Researcher: The target is a transcriptional regulator from Bacilli: MILYKLGSIRTNNFNDPEIMKKIGSMWENVFNKYDIENANMYAVYEEYESDYKGDYTLSLYTTKEYDADTIEVSLNDMTLYRCENREEIPKVWAKIWEDEEQNIIERKYDRDFEQYNSDNTINILISTK

The starting nanobody, numbered sequentially along its chain, is: QVQLQESGGGSVQAGGSLTLSCAASGYEDEWRIIGWFRQAPGKENEGVAAILTSARFTTYADSVKGRFTISRDNAKDTVYLRMNSLKPEDTAIYYCASREFPPGKYNGKYYWGQGTQVTVSS

Computed backbone of the complex, before any changes:
């Protein structure tokens, strides 16, 4: 499938004091610049420096066509972690990190996805070996 | 409402040690990131050490690895930063901060303490 990049930031989960401002500003800029009402939206974790403790790029993508940078991706062989709502996202990421520390999964660290569904559920799709 | 109060700052000679405490209350979740940040005169705020409370993962800035240790007590109400082998360049205001770590969540909550001064003299 083809995804169109609407915005991105570079950050770190543990040592970036600006992370929440960066994420919020990225979403606000996207809402202000694009007509994404009813668009299929993805948050994509990419350009990992190392593992989850290192720096990474967080980007917002859509399936709606724009004059923007694109990626072509397949989600078929990814490990699925489901969130019932947005409040569960941090808990599910903590579980993903616990699973990799226990070698329950082996992550590739190429691209990982948050897929926002219309029923307010979220699929976190982890690229695994 | 998370509330954070730092303590344990002060003056020490180079090579000395200090332990900072961050009393944290109002936690609703086990998956918060609690971290220490510092701001030296004329410099930007930088991350020093952080701990993920639910999974006990820790990280450190390269400049403090091997000298500083972040830890959390058994009661989970206090986070410590033990600082050994202190250098004059460690002189800064040290802040405790707490947040959710929600990738993609733009309205997450971020809480900061008032800061505590650490001064390291030659």
């Amino acid at each position: 499938m083809i995804l169109y990049k609407l915005g991105s930031i570079r950050t770190n989960n543990f040592n970036d004091p600006e992370i929440m401002k960066k994420i919020g500003s990225m979403w606000e800029n996207v809402f202000n610049k694009y007509d994404i009402e009813n668009a299929n939206m993805y948050a994509v974790y990419e350009e990992y420096e190392s593992d989850y403790k290192g720096d990474y790029t967080l980007s917002l993508y859509t399936t709606k066509e724009y004059d923007a940078d694109t990626i072509e991706v397949s989600l078929n062989d990814m490990t699925l972690y489901r969130c019932e709502n947005r409040e569960e996202i941090p808990k599910v990421w903590a579980k993903i990190w616990e699973d990799e520390e226990q070698n329950i999964i082996e992550r590739k660290y190429d691209r990982d996805f948050e897929q926002y569904n219309s029923d307010n559920t979220i699929n976190i799709l982890i690229s695994t070996k | 409402q998370v509330q954070l109060q730092e303590s344990g700052g002060g003056s020490v000679q180079a090579g000395g040690s200090l332990t900072l405490s961050c009393a944290a209350s109002g936690y609703e979740d086990e998956w918060r990131i609690i971290g220490w940040f510092r701001q030296a005169p004329g410099k930007e705020n930088e991350g020093v050490a952080a701990i993920l409370t639910s999974a006990r993962f820790t990280t450190y800035a390269d400049s403090v690895k091997g000298r500083f240790t972040i830890s959390r007590d058994n009661a989970k109400d206090t986070v410590y930063l033990r600082m050994n082998s202190l250098k004059p360049e460690d002189t800064a205001i040290y802040y405790c901060a707490s947040r959710e770590f929600p990738p993609g969540k733009y309205n997450g909550k971020y809480y900061w303490g008032q800061g505590t001064q650490v001064t390291v003299s030659s």

Modeller: Every structure and outcome here is a computed prediction, not a measurement.

Researcher: What happens with Ile33 to Thr in the binder's CDR1, plus Ala50 to Leu in CDR2?

Modeller: The starting design has no reliable placement on the target, so its contacts are unknown. The variant ranks lower and is dropped. It cannot be placed either, leaving the cause open.

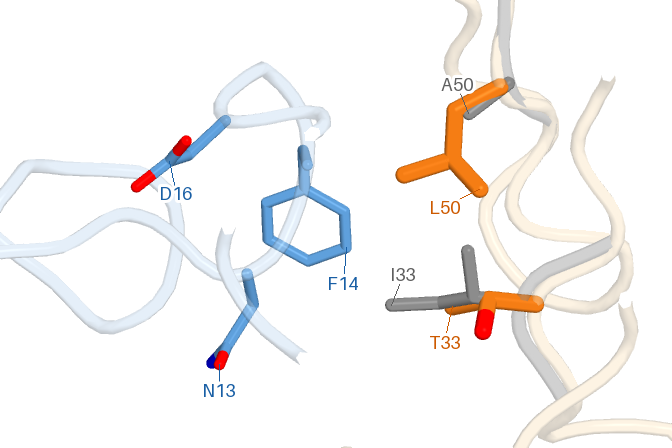
Ile33 to Thr and Ala50 to Leu, with old side chains in gray overlaid on the new pose, new ones in orange, and target Asn13, Phe14 and Asp16 in blue. These views use one predicted model apiece and draw its polar contacts as dashes; the description keeps to bonds found in a majority of the models.

Researcher: And Pro102 to Leu, in CDR3?

Modeller: Predicted binding is about the same, so proline stays. Neither residue has contacts that can be trusted.

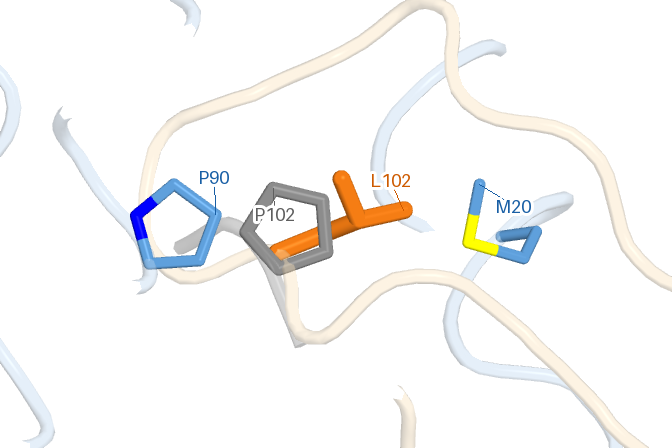
Pro102 to Leu, with target Met20 and Pro90.

Researcher: What about Ile33 to Pro?

Modeller: That is less likely to bind, by the model, and is set aside. Proline removes a backbone hydrogen-bond donor and might disturb the fold, but there is no dependable pose to judge from.

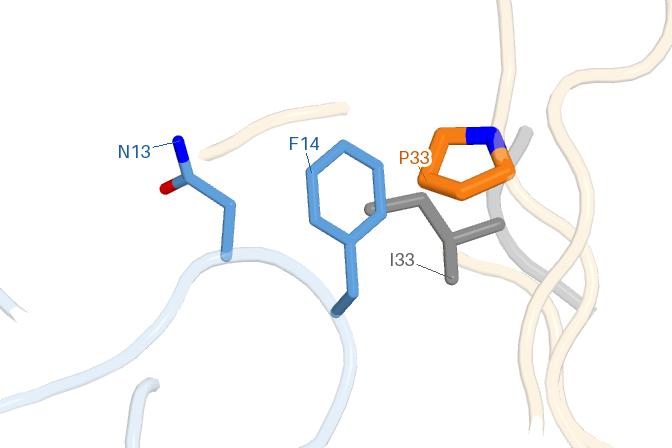
Ile33 to Pro, with target Asn13 and Phe14.

Researcher: How does Pro103 to Val fare, in CDR3?

Modeller: It ranks roughly level with the start, which remains the baseline. The docking is still uncertain.

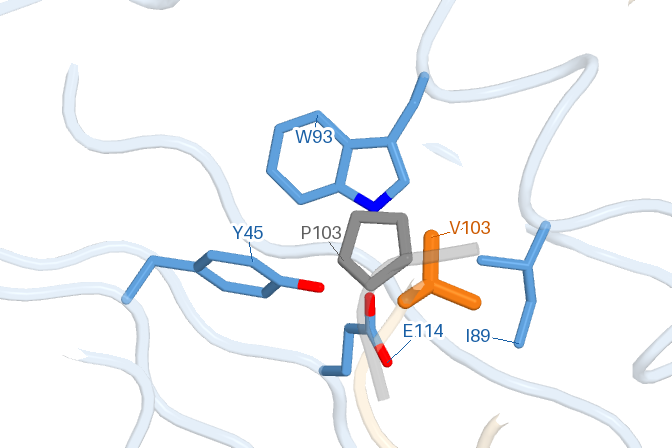
Pro103 to Val, with target Tyr45, Ile89, Trp93 and Glu114.

Researcher: And Trp31 to Tyr, in CDR1?

Modeller: The tryptophan's partners are unknown. This variant is predicted to bind better and becomes the baseline. A credible pose emerges, with Tyr31 against Pro90, Lys91 and Ala94 of a target helix. The smaller ring may fit that surface more easily.

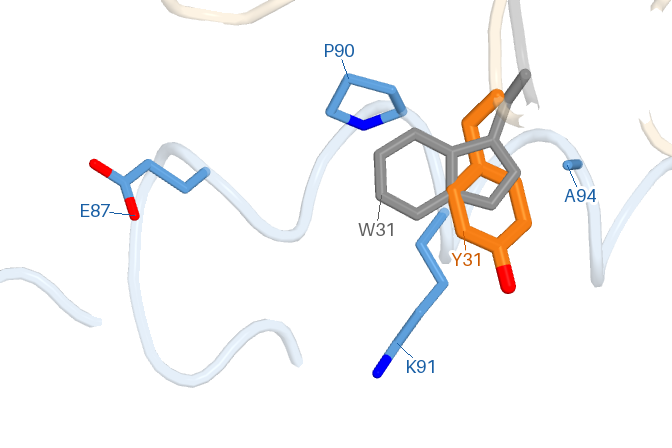
Trp31 to Tyr, with target Glu87, Pro90, Lys91 and Ala94.

Researcher: What about Arg99 to Asp with Phe101 to Tyr, both in CDR3?

Modeller: Arg99 hydrogen-bonds to the backbone of target Asn13 and touches that residue, Ile19 and Met20. Phe101 meets target Trp93 and Trp97. The pair ranks far lower and is discarded. The pose becomes unreliable, perhaps because aspartate cannot replace arginine's bond or a hydroxyl suits the tryptophans poorly, but the two effects cannot be separated.

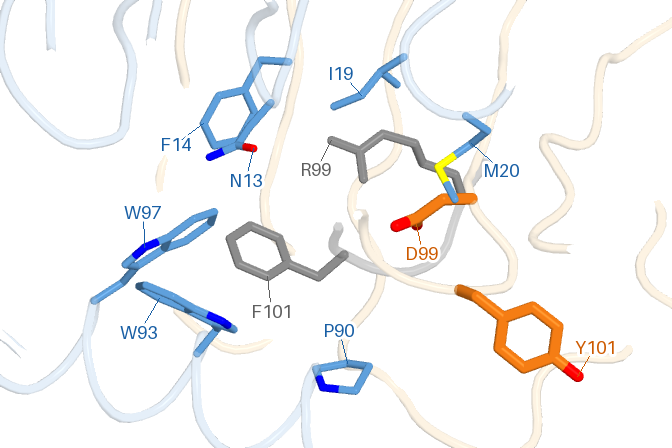
Arg99 to Asp and Phe101 to Tyr, overlaid on the earlier pose, with target Asn13, Ile19, Met20, Trp93 and Trp97.

Researcher: And Ile33 to Ser, with Leu52 to Ile in CDR2?

Modeller: Ile33 rests on target Asn13 and Phe14, and Leu52 on target Trp97. These edits are expected to reduce affinity sharply, so neither is kept. No clear placement survives. Lost hydrophobic surface at 33 or altered branching at 52 could be responsible.

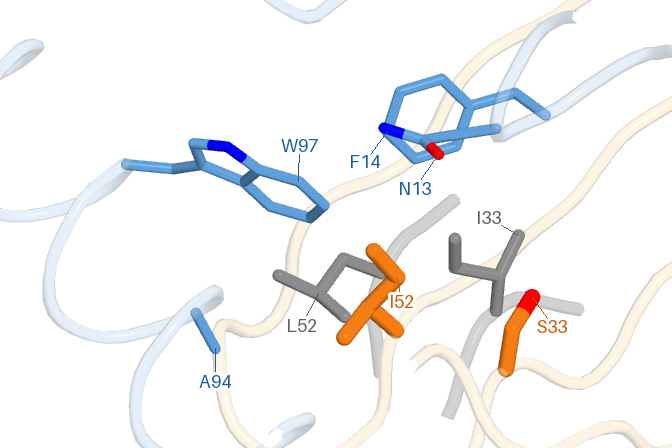
Ile33 to Ser and Leu52 to Ile, with target Asn13, Phe14, Ala94 and Trp97.

Researcher: What does Arg99 to Ala do alone, given arginine's contacts with target Asn13, Ile19 and Met20?

Modeller: It is predicted to diminish binding, and the baseline stands. The pose is again uncertain. A methyl group probably lacks the reach and hydrogen-bond donor useful here.

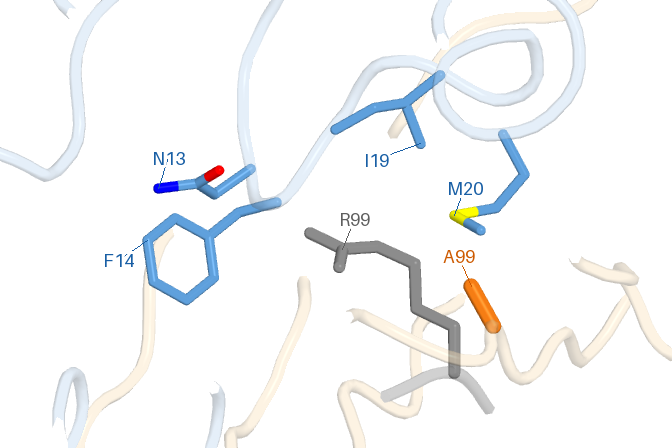
Arg99 to Ala, with target Asn13, Phe14, Ile19 and Met20.

Researcher: How about Pro102 to Gly?

Modeller: Pro102 only grazes target Asn13, Tyr45, Ile89, Trp93 and Glu114. Glycine ranks higher and is carried forward. It merely brushes target Asn13, Trp93 and Trp97, but binder Pro103 now meets target Tyr45 and Trp93, and binder Leu52 reaches target Phe14. Binder Ile33 and Lys105 lose target Asn13 and Arg86, respectively. A freer backbone may let the neighbouring proline settle in.

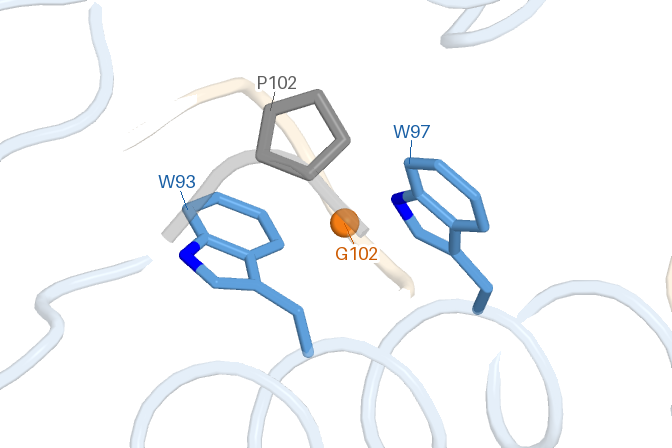
Pro102 to Gly, with the old binder overlaid on the new pose beside target Trp93 and Trp97.

Researcher: And Thr59 to Lys, in CDR2?

Modeller: Thr59 lies against target Phe14. The variant is predicted to bind far worse and is dropped. Its contacts cannot be assigned, though a long, charged side chain plausibly fits badly beside that ring and nearby target Lys53.

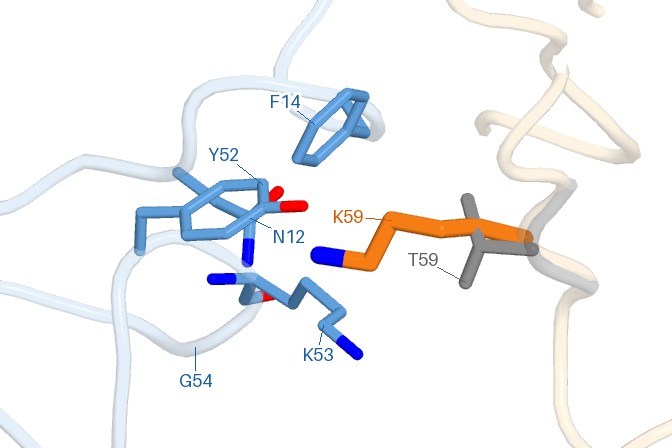
Thr59 to Lys, overlaid on the earlier pose, with target Phe14, Tyr52 and Lys53.

Researcher: What about Gly104 to Ser, in CDR3?

Modeller: Gly104 skims target Asn13, Ile19, Met20, Ile23, Tyr45 and Tyr56. Serine ranks lower, so glycine stays. Of those light contacts, only Ile23 remains. Elsewhere the binder gains contacts with target Pro90, Asn13 and Trp27 but loses others with Trp97, Trp93 and Ile89. Even a small side chain may shift the loop unfavorably.

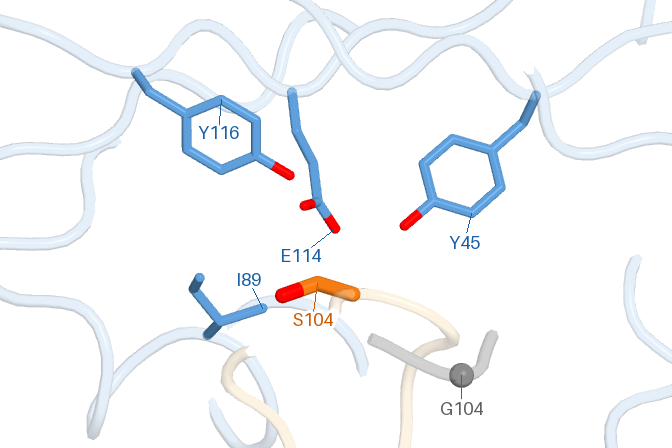
Gly104 to Ser, with the old binder overlaid on the new pose beside target Tyr45, Ile89, Glu114 and Tyr116.

Researcher: And Phe57 to Ile in CDR2, together with Arg99 to Trp?

Modeller: Phe57 touches target Lys53, while Arg99 bonds to the target's Asn13 backbone and contacts its Ile19 and Met20. The pair is expected to enhance affinity and joins the baseline. Ile57 sits against target Tyr52 and Trp97. Trp99 keeps the backbone bond and leans on target Phe14. Other binder residues gain contacts with target Pro90, Ala94 and Glu98, while some with Trp97, Pro17 and Phe14 disappear. Improved packing on aromatic residues is a plausible reason, but neither edit can take sole credit.

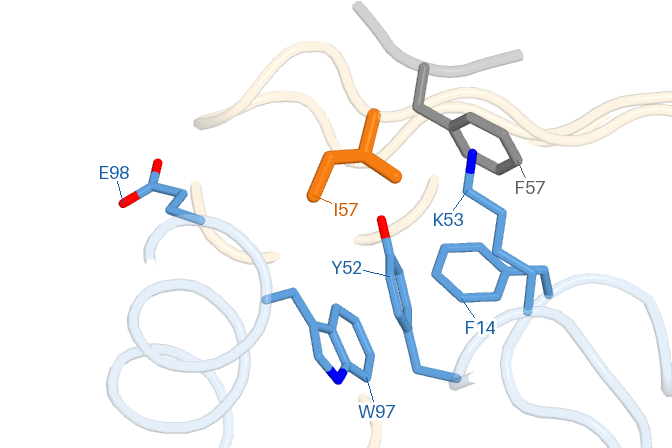
Phe57 to Ile, with target Phe14, Tyr52, Lys53, Trp97 and Glu98.

Researcher: What does Phe101 to Val do?

Modeller: Phe101 now contacts target Pro90, Trp93 and Trp97. With valine the design is more likely to bind, by the model, and the edit is kept. Val101 fits against target Asn13 and Trp97. Binder Glu100 reaches target Pro90, and binder Tyr110 hydrogen-bonds to the backbone of target Asp16. Less bulk may let CDR3 seat more closely.

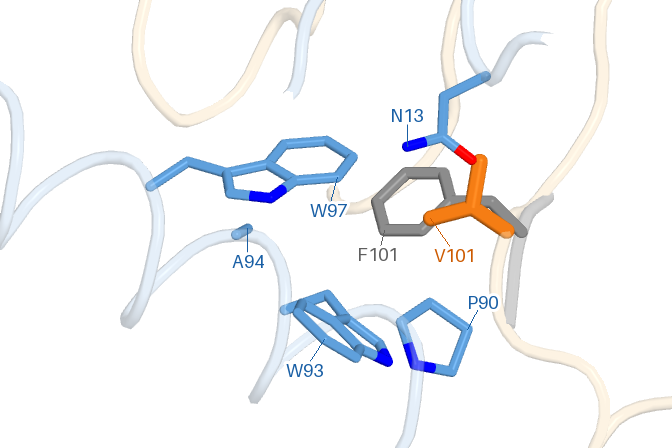
Phe101 to Val, with target Asn13, Pro90, Trp93 and Trp97.

Researcher: How about Trp99 to Tyr with Pro103 to Trp?

Modeller: Trp99 engages target Asn13 and Phe14. Pro103 makes a backbone hydrogen bond with target Trp27 and nestles among the target's Ala43, Tyr45, Leu58 and Glu114. The variant ranks lower and is not retained. Tyr99 preserves the Asn13 bond but loses Phe14. Trp103 bonds to target Asn13 and Tyr45 and touches Ile19, Met20, Ile23 and Leu58. Meanwhile, binder Gly104 loses a backbone bond to target Tyr116, and binder Lys105 its salt bridge to target Glu87. The large ring may displace the loop, though either edit could contribute.

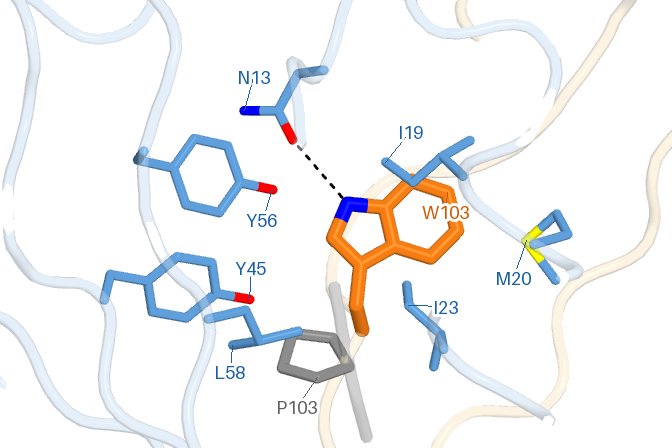
Pro103 to Trp, with target Asn13, Ile19, Met20, Ile23, Tyr45 and Leu58.

Researcher: And Lys105 to Arg, in CDR3?

Modeller: Lys105 lies along target Glu87, forming that salt bridge. Arginine is predicted to boost binding and enters the baseline. It spreads across target Arg86, Glu87, Ile89 and Pro90, and binder Val101 gains target Trp93. The salt bridge no longer appears, so broader packing is a likelier explanation than charge pairing.

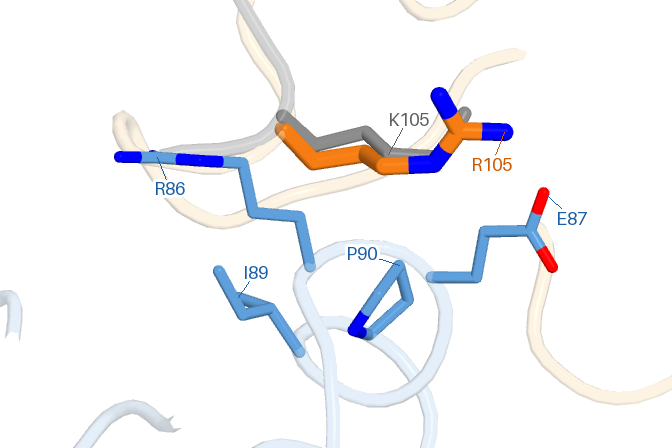
Lys105 to Arg, with target Arg86, Glu87, Ile89 and Pro90.

Researcher: What about Thr53 to Ile in CDR2, with Gly108 to Gln in CDR3?

Modeller: Thr53 has no consistent target partner, and Gly108 just brushes target Met20. The pair is predicted to bind worse and is dropped. Neither new side chain adds contacts. Binder Val101 loses target Asn13, and binder Pro103 loses target Ala43 and its bond to Trp27, suggesting an indirect effect on the loop.

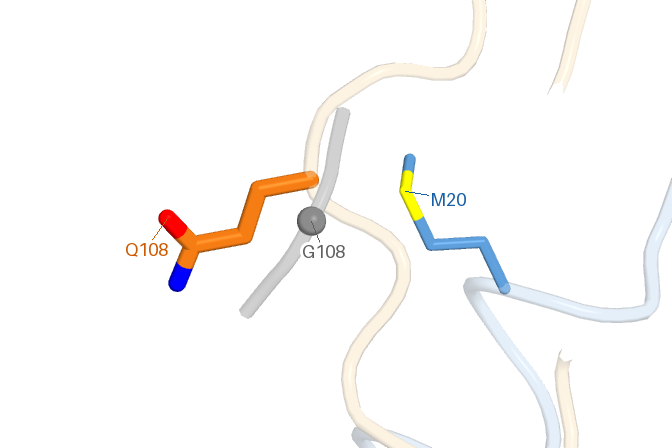
Gly108 to Gln, with target Met20.

Researcher: Which design is best overall?

Modeller: The one combining Trp31 to Tyr, Phe57 to Ile, Arg99 to Trp, Phe101 to Val, Pro102 to Gly and Lys105 to Arg. It ranks far higher than the start, with a confidently predicted interface. Its sequence is: QVQLQESGGGSVQAGGSLTLSCAASGYEDEYRIIGWFRQAPGKENEGVAAILTSARITTYADSVKGRFTISRDNAKDTVYLRMNSLKPEDTAIYYCASWEVGPGRYNGKYYWGQGTQVTVSS

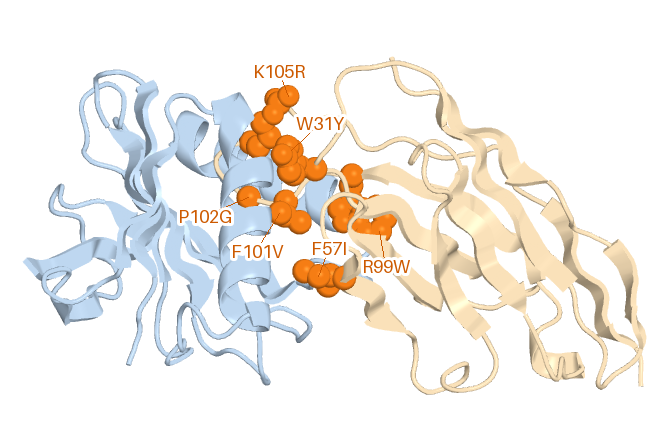
The whole final complex, with the target pale blue, the binder pale orange and side chains that differ from the start as orange spheres.

Researcher: What does this target want from a binder?

Modeller: The predictions favor a compact CDR3 tip of Val101, Gly102, Pro103 and Gly104. The valine meets target Trp93 and Trp97, the proline fits against the target's strands, and Gly104 makes backbone bonds with target Arg86, Glu114 and Tyr116. On either side, they favor a large hydrogen-bond donor, Trp99, reaching target Asn13 and Phe14, and the long Arg105 along the target's helix, which binder Tyr31 also covers.

They also favor uncharged packing around target Phe14, from binder Ile33, Ala50 and Thr59, and aliphatic side chains on target Trp97, from binder Leu52 and Ile57. Binder Phe37, Tyr110 and Trp112 add aromatic cover for target Pro17.

In the binder, the predictions argue against lysine at 59, alanine at 99, proline at 33 and serine at 104. Small polar residues at 33, aspartate at 99 and tryptophan at 103 also look unfavorable, though that evidence comes only from paired edits.